Interviewer: The target is a DUF1433 domain-containing protein from Priestia: MSDQELAEQHGKKMKPAIKKLLKEQDINHFITSIHFEDDIYINPMGHIIVDGYVNNDPKYSFSADLLMTSKEVGSLSTSPELSEKFIDKDEEARLLKEAEEEDKQNSGK

The starting design is a 70-residue minibinder: MEDYRAIFDIQSYFFELMEKQEVSDEEIVKSYIKFYRDFVKENGLDSEDLKRFFIRQLILYLRKRRLRRR

Predicted complex (target, then binder):
Amino acid sequence: MSDQELAEQHGKKMKPAIKKLLKEQDINHFITSIHFEDDIYINPMGHIIVDGYVNNDPKYSFSADLLMTSKEVGSLSTSPELSEKFIDKDEEARLLKEAEEEDKQNSGK
Amino acid sequence: MEDYRAIFDIQSYFFELMEKQEVSDEEIVKSYIKFYRDFVKENGLDSEDLKRFFIRQLILYLRKRRLRRR
Repeated sequence: MSDQELAEQHGKKMKPAIKKLLKEQDINHFITSIHFEDDIYINPMGHIIVDGYVNNDPKYSFSADLLMTSKEVGSLSTSPELSEKFIDKDEEARLLKEAEEEDKQNSGK
Repeated sequence: MEDYRAIFDIQSYFFELMEKQEVSDEEIVKSYIKFYRDFVKENGLDSEDLKRFFIRQLILYLRKRRLRRR
């Protein structure tokens, strides 16, 4: 079995875990449907990529990064539009402030 | 989505490294801010939208990390 065929099998098996993670991230209850794209592939880093989108709208897209050796999702990337729907505004404001403080410390050098 | 594919790949690599190192959330935040600045320096693209996007991906990573901690 080729590396691509093994990646497709693992990616298909991992769809329930990806869906669970999406629902856990969905703190604002934005998701009404989840669609996985058929194309499962290996990226330049050797990771298995499963793409999809929510609410029947490709601008609300996600990309799950998987390792063949893991039963858990390695990472879940989301488009700017989807990411916005998963955000706690107070947490975002705090981290933006922390990033600004780090910039001031470094720019002083 | 295609506009952000390369960013997704390098962010995933960064988070994989953090997952291996058993570092605190505070250490991850500081390292990620430096990672963002290096990305901006190399690509010359610094906007409020890009900064918010990077911070939002960090938020989602930290949320996942907290949910998976046992």

How does it sit?

Designer: Its first helix lies across the target's strands, its second meets the target's C-terminal helix, and its third runs between that helix and the region around target Gln25. All I say about binding rests on prediction, with structures and outcomes computed rather than measured.

Interviewer: What does the mutant with Arg5→Tyr and Val29→His do?

Designer: Computed binding goes down sharply. Arg5, in the first helix, forms a salt bridge with target Asp51 and hydrogen bonds to target Tyr41 and Ser63; uncharged tyrosine keeps none of these. His29, in the second helix, retains valine's contacts and adds a hydrogen bond, so losing arginine is the likelier cause.

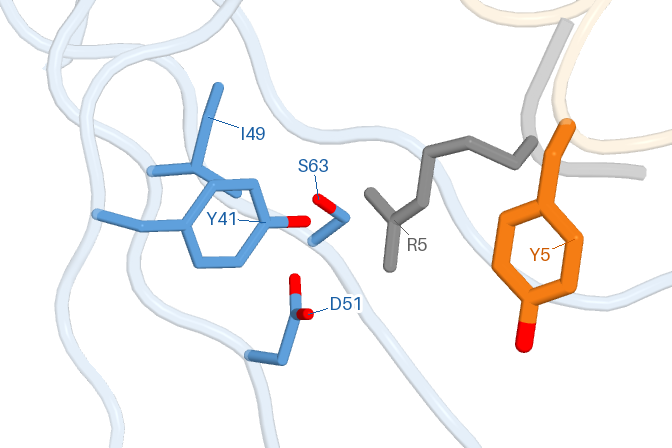
Arg5→Tyr near target Tyr41, Asp51 and Ser63, with the old side chain gray, the new one orange and target residues blue. These views use one predicted model apiece and draw its polar contacts as dashes; the description keeps to bonds found in a majority of the models.

Interviewer: And Met1→Ser with Ser12→Tyr?

Designer: Predicted binding holds level. In the first helix, Tyr12 trades serine's hydrogen bonds to target Asp65 and Ser75 for broader contact reaching target Met45 and His47, while Ser1 only grazes target Ser61. Gains and losses may cancel.

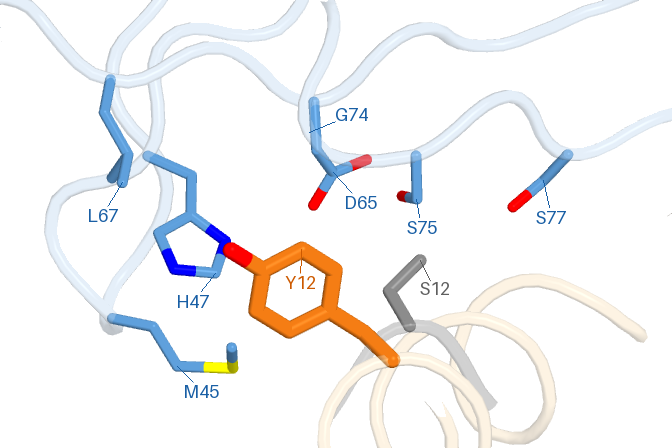
Ser12→Tyr among target Met45, His47, Asp65 and Ser75.

Interviewer: What about Phe8→Tyr, Val29→Thr and Arg56→His?

Designer: The prediction hardly moves. Tyr8, in the first helix, gains a hydrogen bond to the backbone of target Thr78. However, Thr29 loosens against target Leu95 and Glu98, and His56, in the third helix, reduces a salt bridge with target Glu92 to a hydrogen bond.

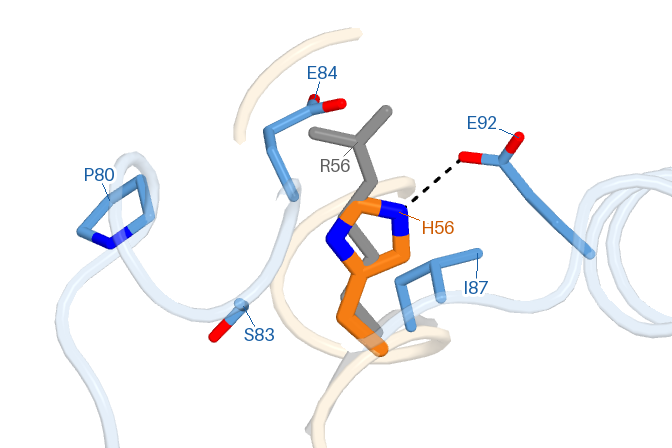
Arg56→His beside target Glu84, Ile87 and Glu92.

Interviewer: Arg37→Pro with Leu67→Ile?

Designer: That pair is expected to hurt. Position 37 loses its contact with target Asn106, and proline, lacking a backbone NH, may disturb the second helix. Ile67, in the third, still meets target Glu24.

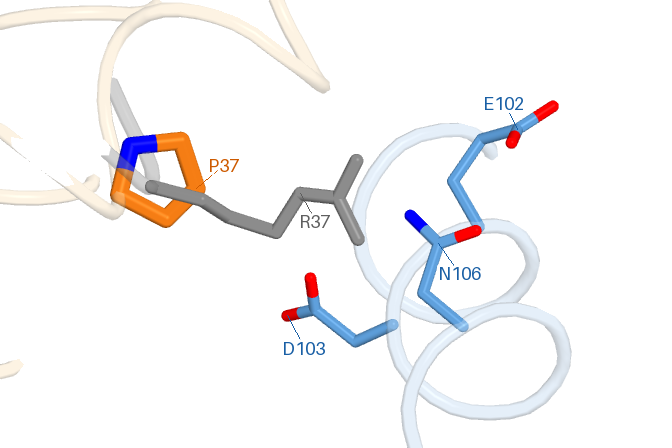
Arg37→Pro near target Glu102, Asp103 and Asn106.

Interviewer: How do Tyr4→Phe, Ser12→Asp and Arg37→Lys fare?

Designer: They are predicted to destabilize the complex. Phe4 still rests against target Pro80, and Lys37 gains a salt bridge with target Asp103. But Asp12 puts a negative charge beside target Asp65, and that repulsion plausibly outweighs the gain.

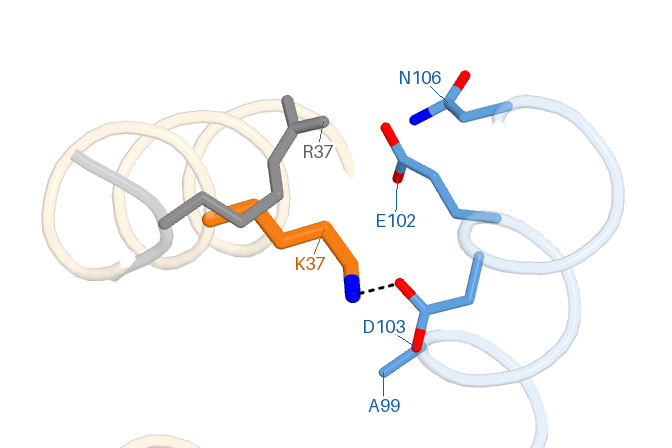
Arg37→Lys near target Glu102, Asp103 and Asn106.

Interviewer: Take Met1→Thr, Phe8→Ser and Ile59→Lys.

Designer: Computed binding goes down a long way. Thr1 leaves target Ser61, and little Ser8 cannot cover target Ser63, Ser77 and Thr78 as the ring does. In the third helix, Lys59 loses isoleucine's contacts with target Ile87 and Glu92, perhaps because this partly greasy spot suits a hydrocarbon side chain. The blame cannot be divided.

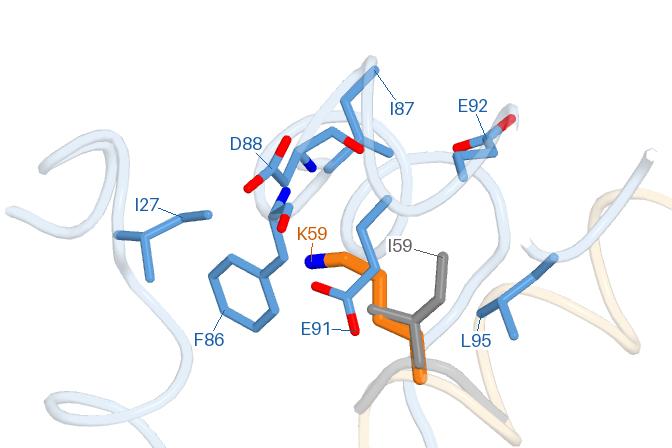
Ile59→Lys among target Ile87, Glu91, Glu92 and Leu95.

Interviewer: And Val29→Thr, Ile33→Phe and Lys64→Gln?

Designer: Expected binding stays about the same. Gln64, in the third helix, keeps lysine's hydrogen bond to the backbone of target Gly74 and adds one to that of Val73. Phe33, in the second, meets the same target residues as isoleucine, while Thr29 again loosens.

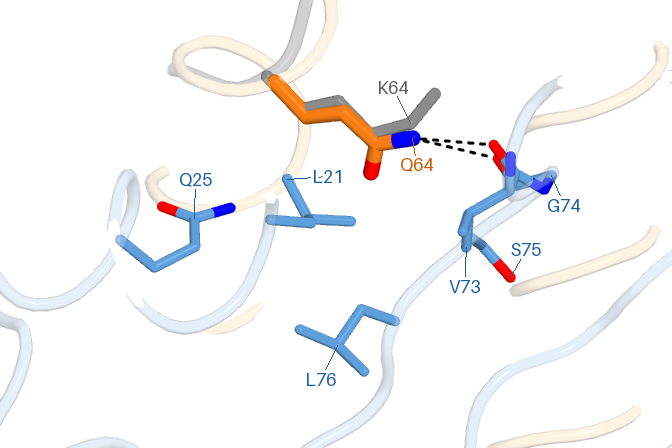
Lys64→Gln near target Leu21, Val73 and Gly74.

Interviewer: What happens with Tyr4→Phe, Arg5→Met and Phe8→Gly?

Designer: These are expected to hurt. Phe4 stays on target Pro80, but methionine cannot reproduce arginine's polar network, and glycine leaves only a faint contact with target Ser77. Two neighboring holds on the strands go together, and either could matter.

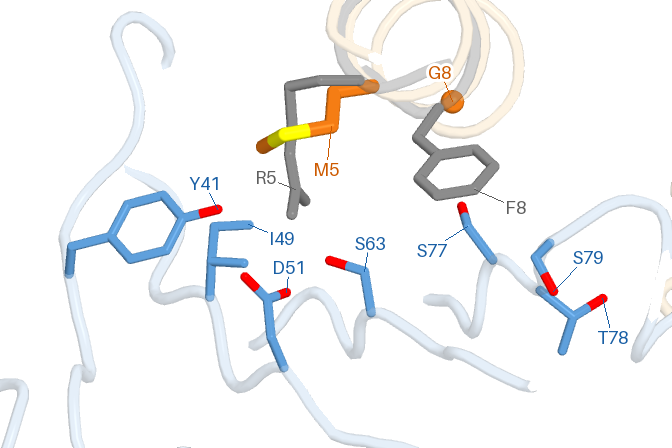
Arg5→Met and Phe8→Gly over target Tyr41, Asp51, Ser63, Ser77 and Thr78.

Interviewer: Arg5→Leu with Gln57→Arg?

Designer: Computed binding goes down. Leucine also abandons the network around target Asp51. In the third helix, Gln57 hydrogen bonds to target Thr78 and Ser83, whereas the longer arginine finds no lasting partner. The starting design is still the running best.

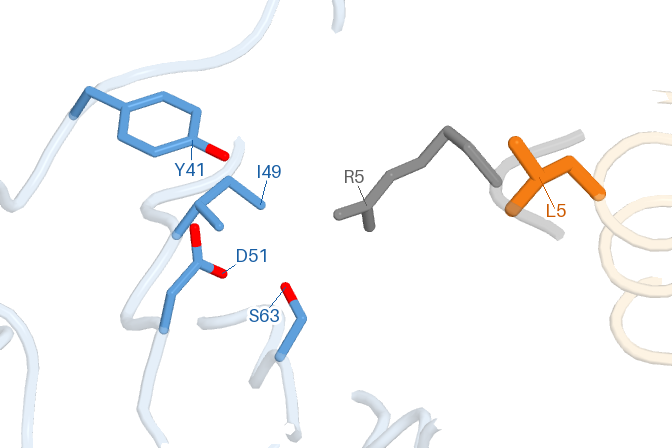
Arg5→Leu near target Tyr41, Asp51 and Ser63.

Interviewer: What about Phe8→Tyr with Lys64→Gln?

Designer: Together they are predicted to stabilize the complex, and this mutant becomes the running best. Tyr8 keeps the ring's contacts while hydrogen bonding to the backbone of target Thr78 and Ser79, and Gln64 bonds to the backbone of target Val73 and Gly74. Both seem to satisfy exposed backbone groups. Each appeared earlier without a net gain, alongside Val29→Thr and another change, so neither earns sole credit.

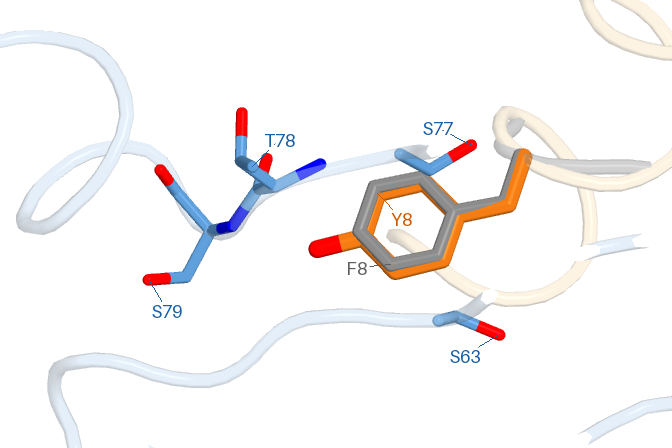
Phe8→Tyr beside target Ser63, Ser77, Thr78 and Ser79.

Interviewer: On top of those, Ser12→Gly, Val23→Ala and Leu60→Ile?

Designer: Computed binding goes up, and all three join the running best. Ile60, in the third helix, keeps leucine's contacts with target Gln25, Thr78 and Phe86 and adds Ser83. Gly12 gives up a hydrogen bond but may let the first helix settle closer, since binder Gln11 now reaches target Ser77 and binder Glu16 reaches target His47 and Leu67. Position 23, in a loop, stays clear of the target. No single change is isolated.

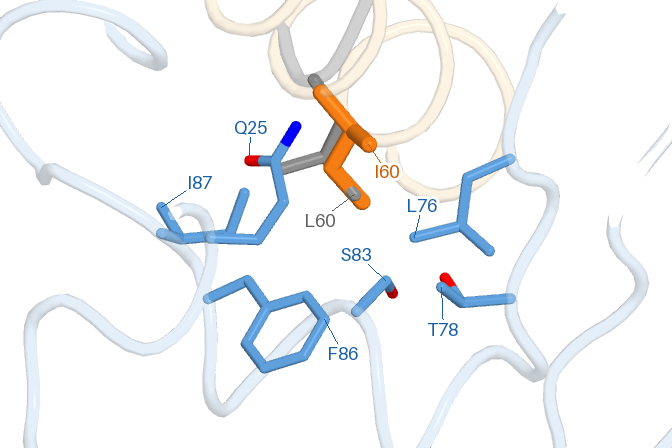
Leu60→Ile among target Gln25, Thr78, Ser83 and Phe86.

Interviewer: How about Lys51→Glu, Arg56→Ile and Ile60→Val?

Designer: Against the new running best, they are predicted to destabilize the complex. All lie in the third helix. Glu51 loses lysine's contact with target Leu96 and salt bridge to target Asp103, and Ile56 loses the bridge to target Glu92. The shorter Val60 no longer reaches target Thr78 or Ser83. Removing positive charge beside this acidic helix probably contributes.

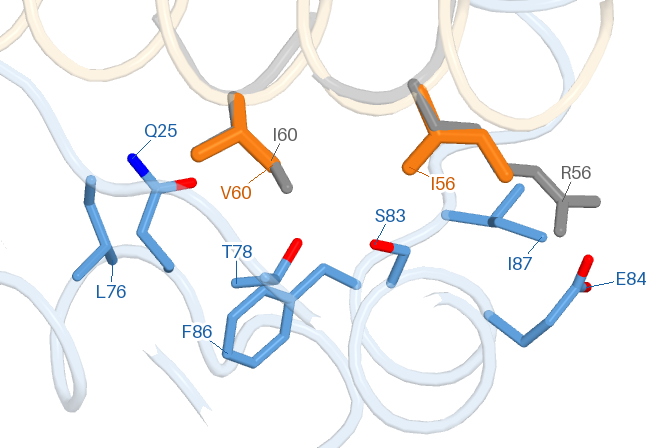
Ile60→Val and Arg56→Ile near target Thr78, Ser83, Phe86 and Ile87.

Interviewer: Phe15→Tyr, Ile33→Phe and Lys51→Arg?

Designer: There is no real difference in predicted binding. Tyr15, in the first helix, leans more firmly on target Ser75, though binder Gln11 loses its hydrogen bond. Phe33 and Arg51 reproduce their predecessors' contacts.

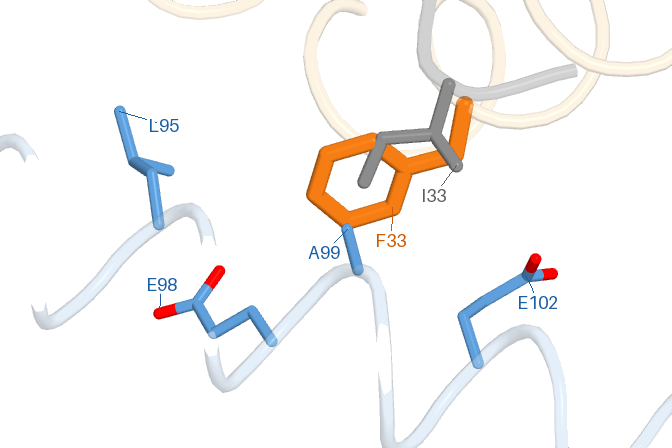
Ile33→Phe against target Glu98, Ala99 and Glu102.

Interviewer: And just Ile33→Phe with Lys51→Arg?

Designer: Computed binding is again level. Phe33 covers target Glu98, Ala99 and Glu102 as isoleucine does. Here Arg51 makes no persistent contact, suggesting that the bridge to target Asp103 is dispensable.

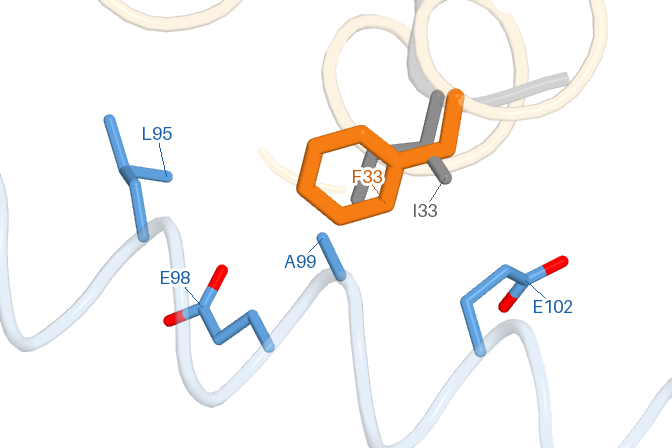
Ile33→Phe beside target Leu95, Glu98, Ala99 and Glu102.

Interviewer: What do Asp3→His, Val29→Thr and Lys51→Arg do?

Designer: They are expected neither to help nor to hurt. Position 3 stays off the target, Thr29 makes weaker contact than valine, and Arg51 touches target Leu96 without the salt bridge. These losses appear tolerable.

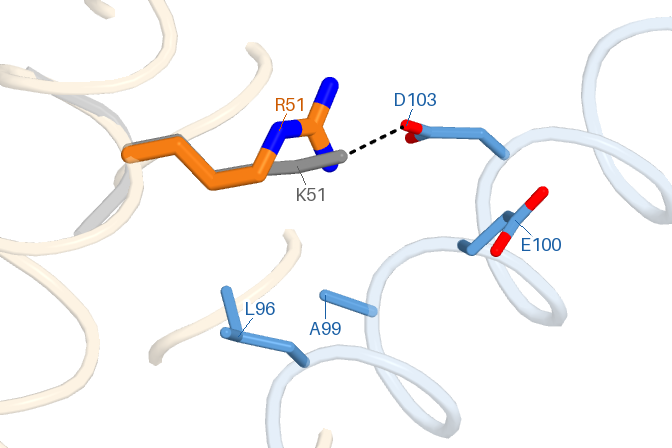
Lys51→Arg near target Leu96 and Asp103.

Interviewer: Consider Asp9→Lys, Ile10→Gln and Ile33→Val.

Designer: The complex is predicted to be greatly destabilized. In the first helix, Lys9 loses aspartate's hydrogen bond to target Asn43, Gln10 loses a faint contact with target Met45, and binder Arg5 loses its whole network. Val33 shifts from target Glu98 toward Asp103. One possibility is that reversing the charge one turn from Arg5 unsettles that anchor.

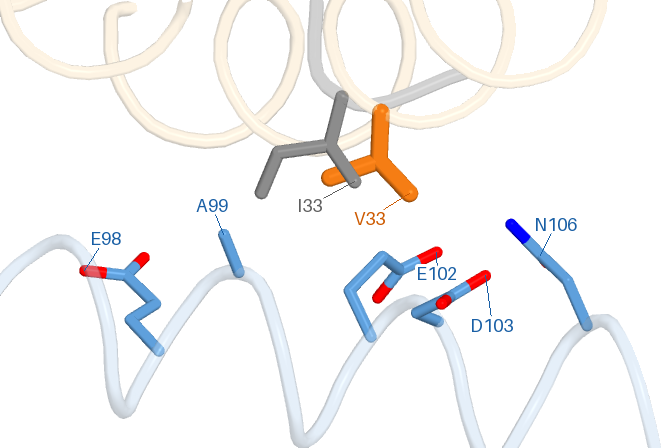
Ile33→Val near target Glu98, Ala99, Glu102 and Asp103.

Interviewer: Tyr4→Gln with Ile33→Phe?

Designer: Predicted binding is essentially unchanged. Gln4, in the N-terminal loop, still meets target Pro80, so a ring seems unnecessary there. Phe33 again adds bulk without new partners.

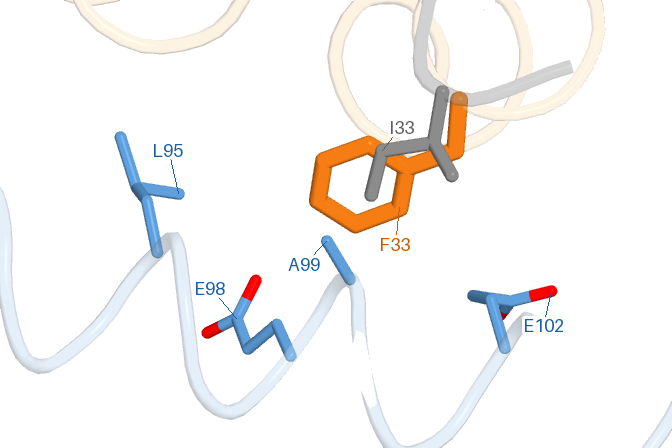
Ile33→Phe facing target Glu98, Ala99 and Glu102.

Interviewer: And Lys51→Arg with Arg69→Asn?

Designer: Computed binding stays put. Arg51 keeps contact with target Leu96 but not Asp103, and position 69, at the end of the third helix, has no regular partner with either side chain.

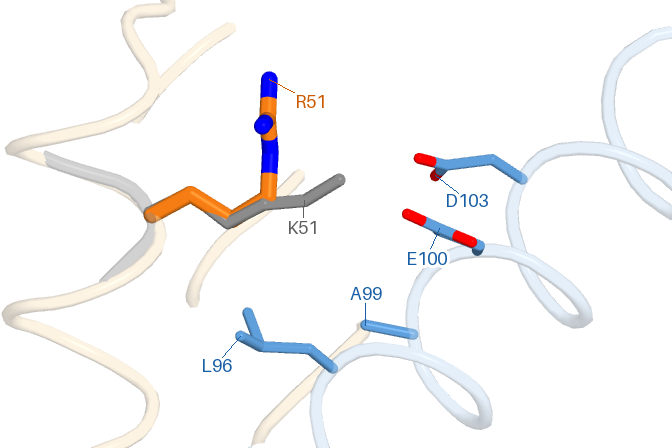
Lys51→Arg beside target Leu96, Ala99 and Asp103.

Interviewer: Which design is best overall?

Designer: The one carrying Phe8→Tyr, Ser12→Gly, Val23→Ala, Leu60→Ile and Lys64→Gln. Its computed binding is above the starting design's, and its interface is predicted with confidence.

Its sequence is: MEDYRAIYDIQGYFFELMEKQEASDEEIVKSYIKFYRDFVKENGLDSEDLKRFFIRQLIIYLRQRRLRRR

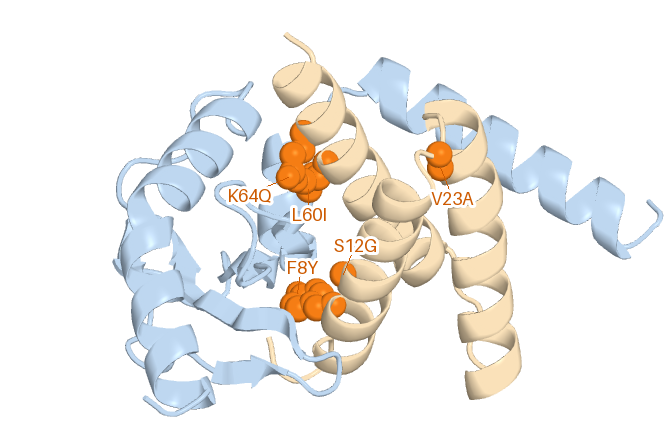
The whole final complex, with the target pale blue, the binder pale orange and side chains that differ from the start as orange spheres.

Interviewer: So what does this target want from a binder?

Designer: On the strands, the predictions favor Arg5 for target Asp51, Tyr41 and Ser63, Asp9 for target Asn43, and a ring at position 8, with tyrosine also bonding to the backbone. Along the third helix they favor amides at 57 and 64 for hydrogen bonds, isoleucines at 59 and 60 for close packing, and arginine, or possibly histidine, at 56 facing target Glu92. Positions 4, 29 and 33 tolerate some variation, and 12 accepts glycine or tyrosine.

They argue against replacing Arg5, shrinking position 8, an acid at 12 or 51, lysine at 9 or 59, and proline at 37. Since every mutant combines changes, these preferences remain inferences.